A lone tyrosine, set on a strand beside an aspartate, marks this site on a DUF1330 domain-containing protein from Myxococcota. Around it lie a largely nonpolar helix face, a glycine-rich loop and a loop bearing a histidine. The binder is an antibody Fv.

Target sequence: MSRPRRPHSPLHRSDRRHVGRGGARTMTAYCLWNVRAVHDPAAMADYVAKVPPTVAQFGGEYLVVGGPLEPVEGEWRPDYPVLIRFPSMASARAWYDSPEYGALREQRLRATSGDAVFMDSSGVTEHLAPRPDAPSGRAH

Starting binder: VH: QVQLQESGPGLVAPSQSLSITCTVSGFSITYLDVNWVRQPPGKGLEWLGMIRYDGKTYYNSALKSRLSISKDNSKSQVFLKMNSLHTDDTARYYCARDVALIMDYWGQGTTVTVSS VL: DIVLTQSPASLSASVGETVTITCRASGNVYKRLAWYQQKQGKSPQLLVYYASRLADGVPSRFSGSGSGTQYSLKINSLQPDDFGSYYCQHIDFTYTFGGGTKLEIK

All structures and binding outcomes here are computational estimates, and none has been measured. H: and L: mark the binder's heavy and light chains, numbered sequentially along each. Residues without a prefix, such as that tyrosine, Y80, belong to the target. Each variant is built on and compared with the parent, the best design up to that point.

## Variant 1: L:F93R

According to the structural model, L:F93R sharply decreases binding to the target. In the parent, this CDR-L3 phenylalanine lies against G67 and P68. Arginine trades that packing for a hydrogen bond to the G66 backbone, and H:R52 loses its bond to Y80. Glycine and proline offer a surface suited to a flat ring, which a flexible, charged chain probably covers poorly. L:F93 stays.

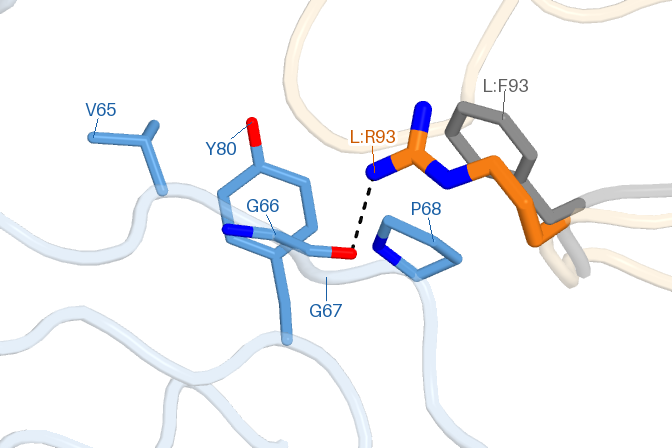
L:F93R beside V65, G66, G67, P68 and Y80, with the old side chain gray, the new one orange and target residues blue. In every panel, a dashed line is a polar contact in that particular model; the text counts only contacts that most of the models share.

## Variant 2: L:Y30R

L:Y30R on the target: a probable improvement, by prediction. The CDR-L1 tyrosine only grazes R77, whereas arginine packs against it and forms a salt bridge with D79. L:R32 stops packing on D79 but keeps its own salt bridge there. The added charge pairing likely outweighs that loss, and this variant becomes the parent.

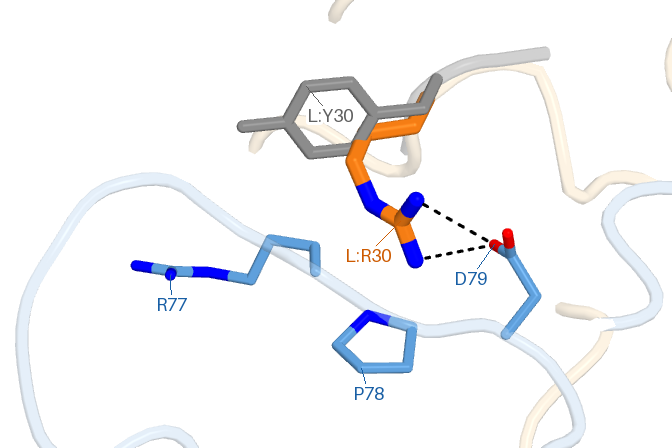
L:Y30R with R77, P78 and D79.

## Variant 3: H:R52Y

Here is what H:R52Y does to this binder: it greatly lowers predicted affinity. The CDR-H2 arginine hydrogen-bonds to the V65 backbone and to Y80. Tyrosine bonds to the backbone at V65 and G67 but leaves Y80 behind. A rigid ring with one hydroxyl seems a poor substitute for arginine's reach, charge and spread of donors. The arginine is kept.

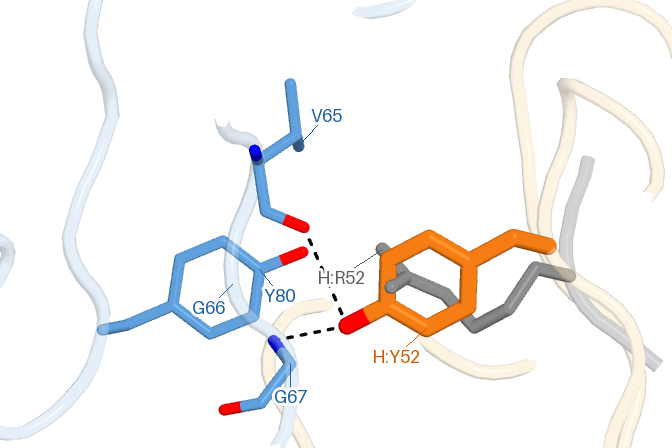
H:R52Y with V65, G66, G67 and Y80.

## Variant 4: H:V99E and L:F93Q

The variant with H:V99E and L:F93Q shows much poorer predicted binding. It yields no reliable bound structure, so its contacts cannot be read. In the parent, H:V99 of CDR-H3 rests on P41 and M44, and L:F93 covers G67 and P68. Putting a charge and an amide against these nonpolar patches is plausibly costly, but the two effects cannot be separated. Neither replacement is kept.

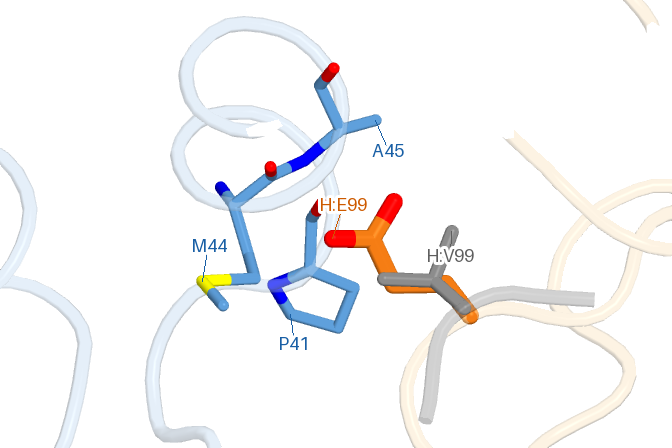
H:V99E near P41, M44 and A45, with the variant laid onto the parent's pose.

## Variant 5: H:Y58F and L:Y49N

For the variant with H:Y58F and L:Y49N, predicted affinity stays about level with the parent. In CDR-H2, phenylalanine packs on P68 as tyrosine does, suggesting that the hydroxyl is dispensable. The framework residue L:Y49 packs on H39 and P41 and bonds to the H39 backbone, while asparagine makes only a backbone bond to V38.

Elsewhere, H:R52 exchanges its bonds to V65 and Y80 for one to the G67 backbone, H:Y53 bonds to the V65 backbone, and H:A100 meets V38. Gains may offset losses, and the link between H:R52 and Y80 is evidently not essential in every setting. The parent stands.

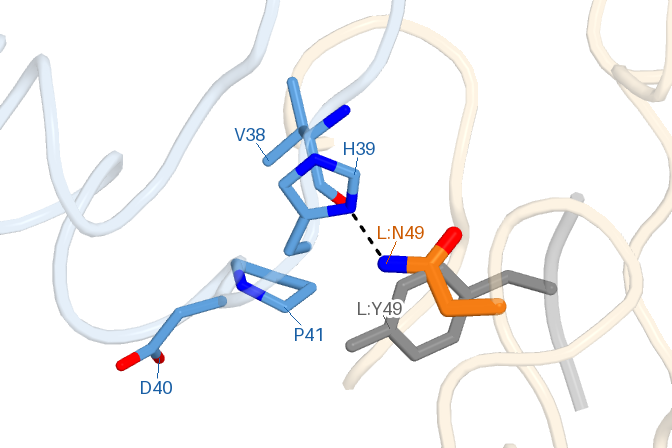
L:Y49N with V38, H39, D40 and P41.

## Variant 6: H:L32V and H:R97W

The thing to know about H:L32V with H:R97W is that the pair is predicted to weaken the interaction severely. In the parent, H:L32 of CDR-H1 packs on A45 and V48, and H:R97 of CDR-H3 just brushes A45. Valine might fall short of the helix, or tryptophan might crowd the loops. With no dependable bound structure, both remain conjecture. The pair is dropped.

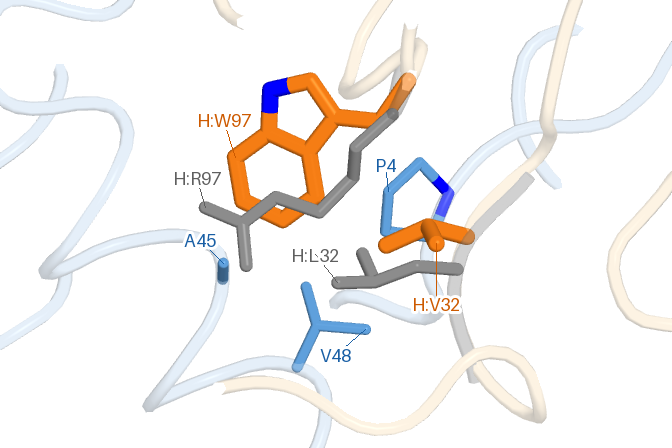
H:L32V and H:R97W with P4, A45 and V48.

## Variant 7: L:F93L

According to the model, L:F93L markedly decreases binding. Leucine holds on to P68 but loses G67. Since both arginine and leucine fare badly here, the loop appears to want a broad, flat ring, and hydrophobicity alone is not enough. L:F93 remains.

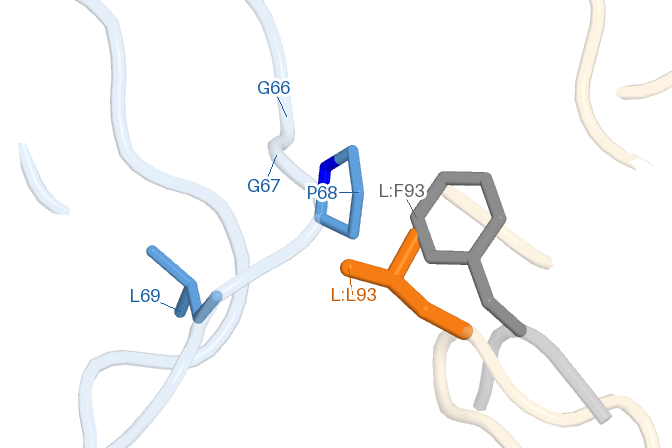
L:F93L with G66, G67, P68 and L69.

## Variant 8: L:R53S

L:R53S on the target: a probable wash in predicted binding. The CDR-L2 arginine packs on H39 and hydrogen-bonds to it, while serine hardly reaches it. L:R32 gains packing on D79, and L:Y49 on V38. Either the arginine's contacts are worth little or these gains compensate. The parent is unchanged.

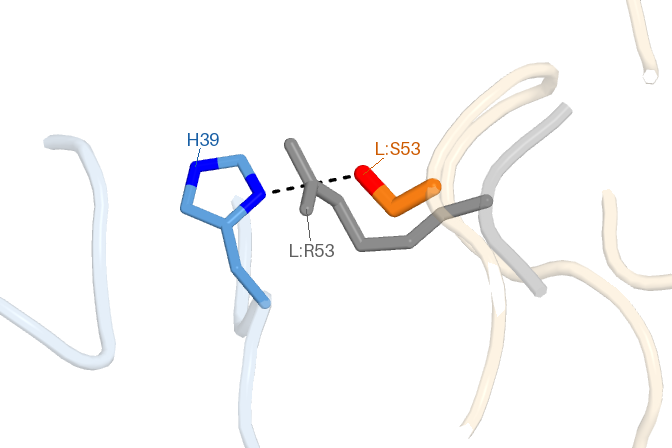
L:R53S beside H39.

## Variant 9: L:R32L

What L:R32L does to this binder is lower its predicted affinity. This CDR-L1 arginine forms a salt bridge with D79 and a hydrogen bond to the R36 backbone. Leucine can make neither and only skims both residues. L:D56 no longer sits close to the like-charged D40, but any relief is insufficient. D79 seems best served with L:R32 alongside L:R30, and both stay.

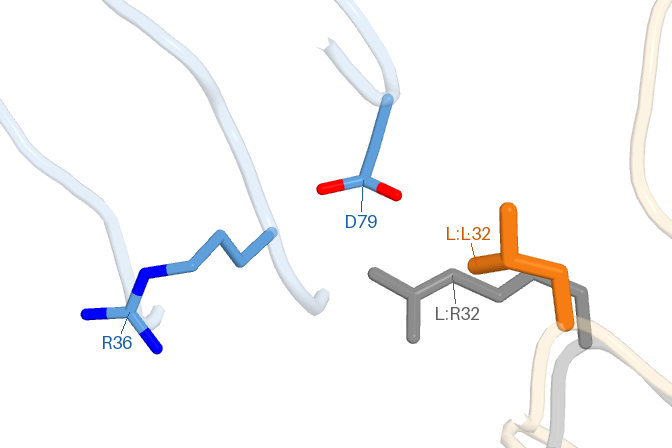
L:R32L with R36 and D79.

## Variant 10: H:Y31L and H:D104Y

The variant with H:Y31L and H:D104Y shows far poorer computed binding. H:Y31 in CDR-H1 spans V48, A49 and P52 along the helix, whereas leucine retains only A49. At H:104 in CDR-H3, aspartate and tyrosine alike make glancing contact with P41. L:D56 again loses its proximity to D40. Reduced helix coverage is the visible explanation, though H:D104Y could also disturb its loop. Both replacements are discarded.

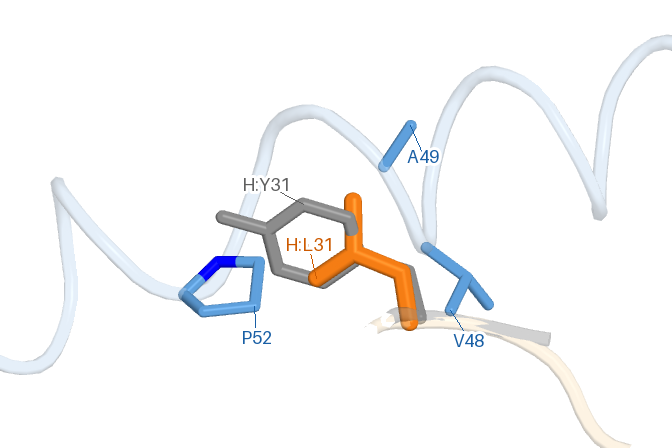
H:Y31L with V48, A49 and P52.

## Variant 11: H:Y53F and L:R53E

For the variant with H:Y53F and L:R53E, predicted affinity rises relative to the parent. Phenylalanine in CDR-H2 packs on V65 just as tyrosine does, and glutamate preserves both the packing and the hydrogen bond with H39. The contacts therefore do not explain the gain. Shedding a hydroxyl near valine or placing an acid near histidine could help, but neither is tested alone. Both replacements enter the new parent.

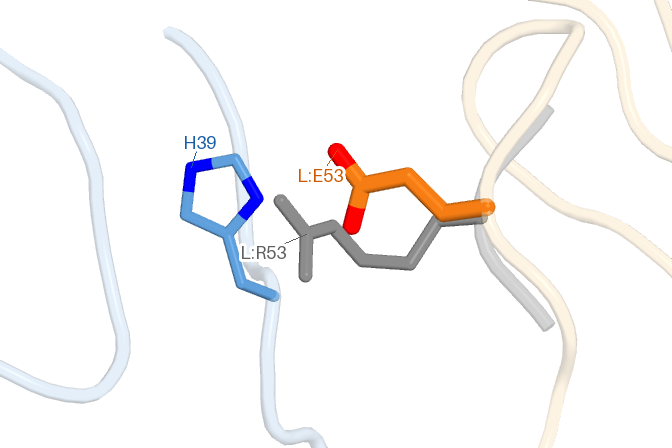
L:R53E beside H39.

## Variant 12: L:E53L

The thing to know about L:E53L is that it leaves the modelled interaction about as strong as before. Leucine still packs on H39 but cannot hydrogen-bond to it. Together with the serine result, this suggests a tolerant position that needs neither the bond nor a particular charge. The parent keeps L:E53.

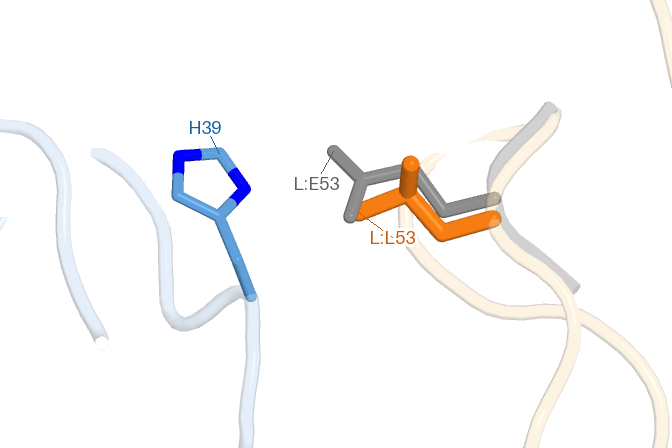
L:E53L beside H39.

## Variant 13: H:I29L and H:A100F

According to the structural model, H:I29L with H:A100F increases binding. Position H:29 in CDR-H1 has no consistent target contact with either side chain. In CDR-H3, H:A100 packs only on Y80, whereas phenylalanine also reaches V35, V38, M44 and V48. H:V99 gains A45, and H:D104 loses P41.

The ring appears to fill a hydrophobic pocket between strands and helix that alanine leaves mostly empty. That is the likelier source of the gain, although an indirect effect of H:I29L cannot be excluded. Both are carried forward.

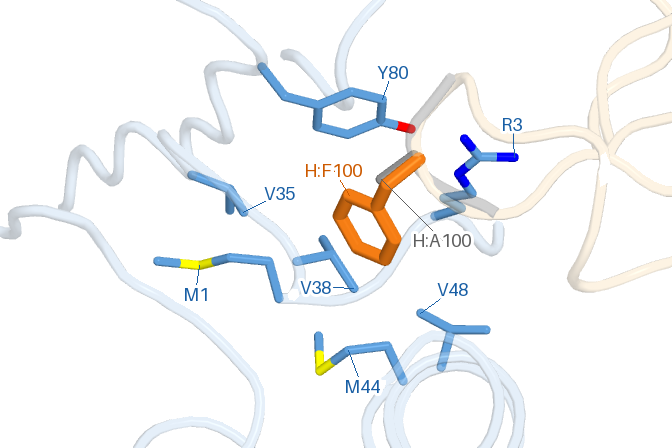
H:A100F with V35, V38, M44, V48 and Y80, and with M1 and R3 also drawn.

## Variant 14: H:R97G and L:Y50H

H:R97G with L:Y50H on the target: a probable impairment, by prediction. Glycine gives up the arginine's faint contact with A45. In CDR-L2, L:Y50 packs on A37 and V38, but the smaller, more polar histidine only grazes A37.

The heavy chain's contacts also shift. H:L32 loses A45 and V48, and H:V99 loses P41, while H:F27 gains A45 and H:I102 gains V38 and P41. H:R97 may support the loops, or the lost tyrosine packing may matter more. The variant cannot distinguish these and is set aside.

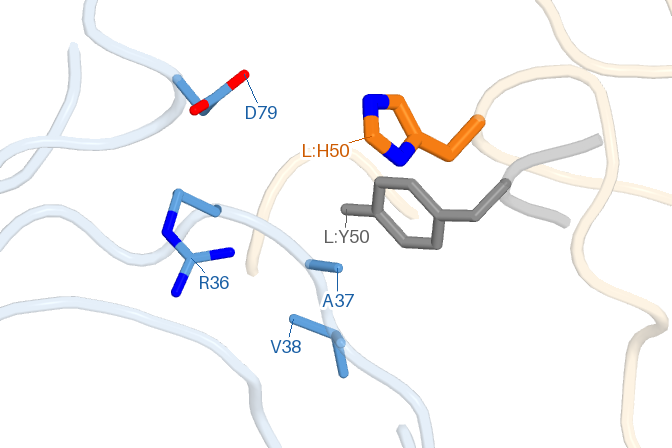
L:Y50H with R36, A37, V38 and D79.

## The resulting design

The best design overall is variant 13, which carries H:I29L, H:Y53F, H:A100F, L:Y30R and L:R53E. Its interface is modelled with confidence, and its predicted binding is far better than the starting binder's.

Final binder: VH: QVQLQESGPGLVAPSQSLSITCTVSGFSLTYLDVNWVRQPPGKGLEWLGMIRFDGKTYYNSALKSRLSISKDNSKSQVFLKMNSLHTDDTARYYCARDVFLIMDYWGQGTTVTVSS VL: DIVLTQSPASLSASVGETVTITCRASGNVRKRLAWYQQKQGKSPQLLVYYASELADGVPSRFSGSGSGTQYSLKINSLQPDDFGSYYCQHIDFTYTFGGGTKLEIK

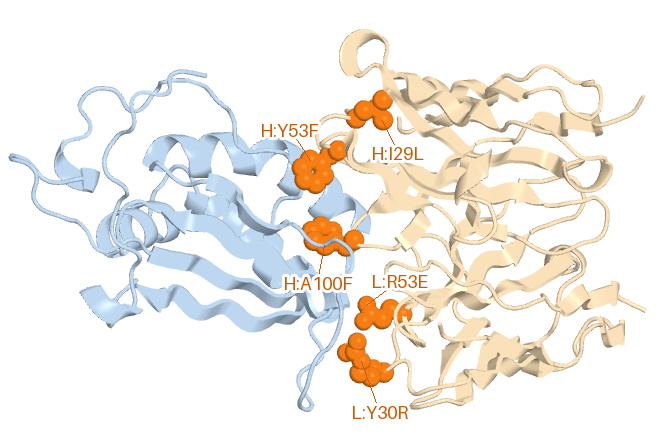
The whole final complex, with the target pale blue, the binder pale orange and side chains that differ from the start as orange spheres.

## What this target wants

The predictions favor aromatic rings on the nonpolar surfaces and positive charge at D79. The clearest single-replacement evidence supports phenylalanine at L:93 over G67 and P68, arginines at L:30 and L:32 against D79, and arginine at H:52 between V65 and Y80.

Paired replacements give less certain support for phenylalanine at H:100 in the pocket beside Y80, tyrosine at H:31 and nonpolar H:L32 and H:V99 along the helix, and tyrosine at L:50 over A37 and V38. L:53 appears permissive, and H:53 and H:58 accommodate either tyrosine or phenylalanine in the combinations tried.

The predictions disfavor trading the rings at L:93, H:31 or L:50 for smaller side chains, putting polar groups on the nonpolar patches, and removing the charge at L:32. Changes to H:R97 also call for caution: it scarcely meets the target, yet both variants that replace it, each with another replacement, are predicted to bind worse.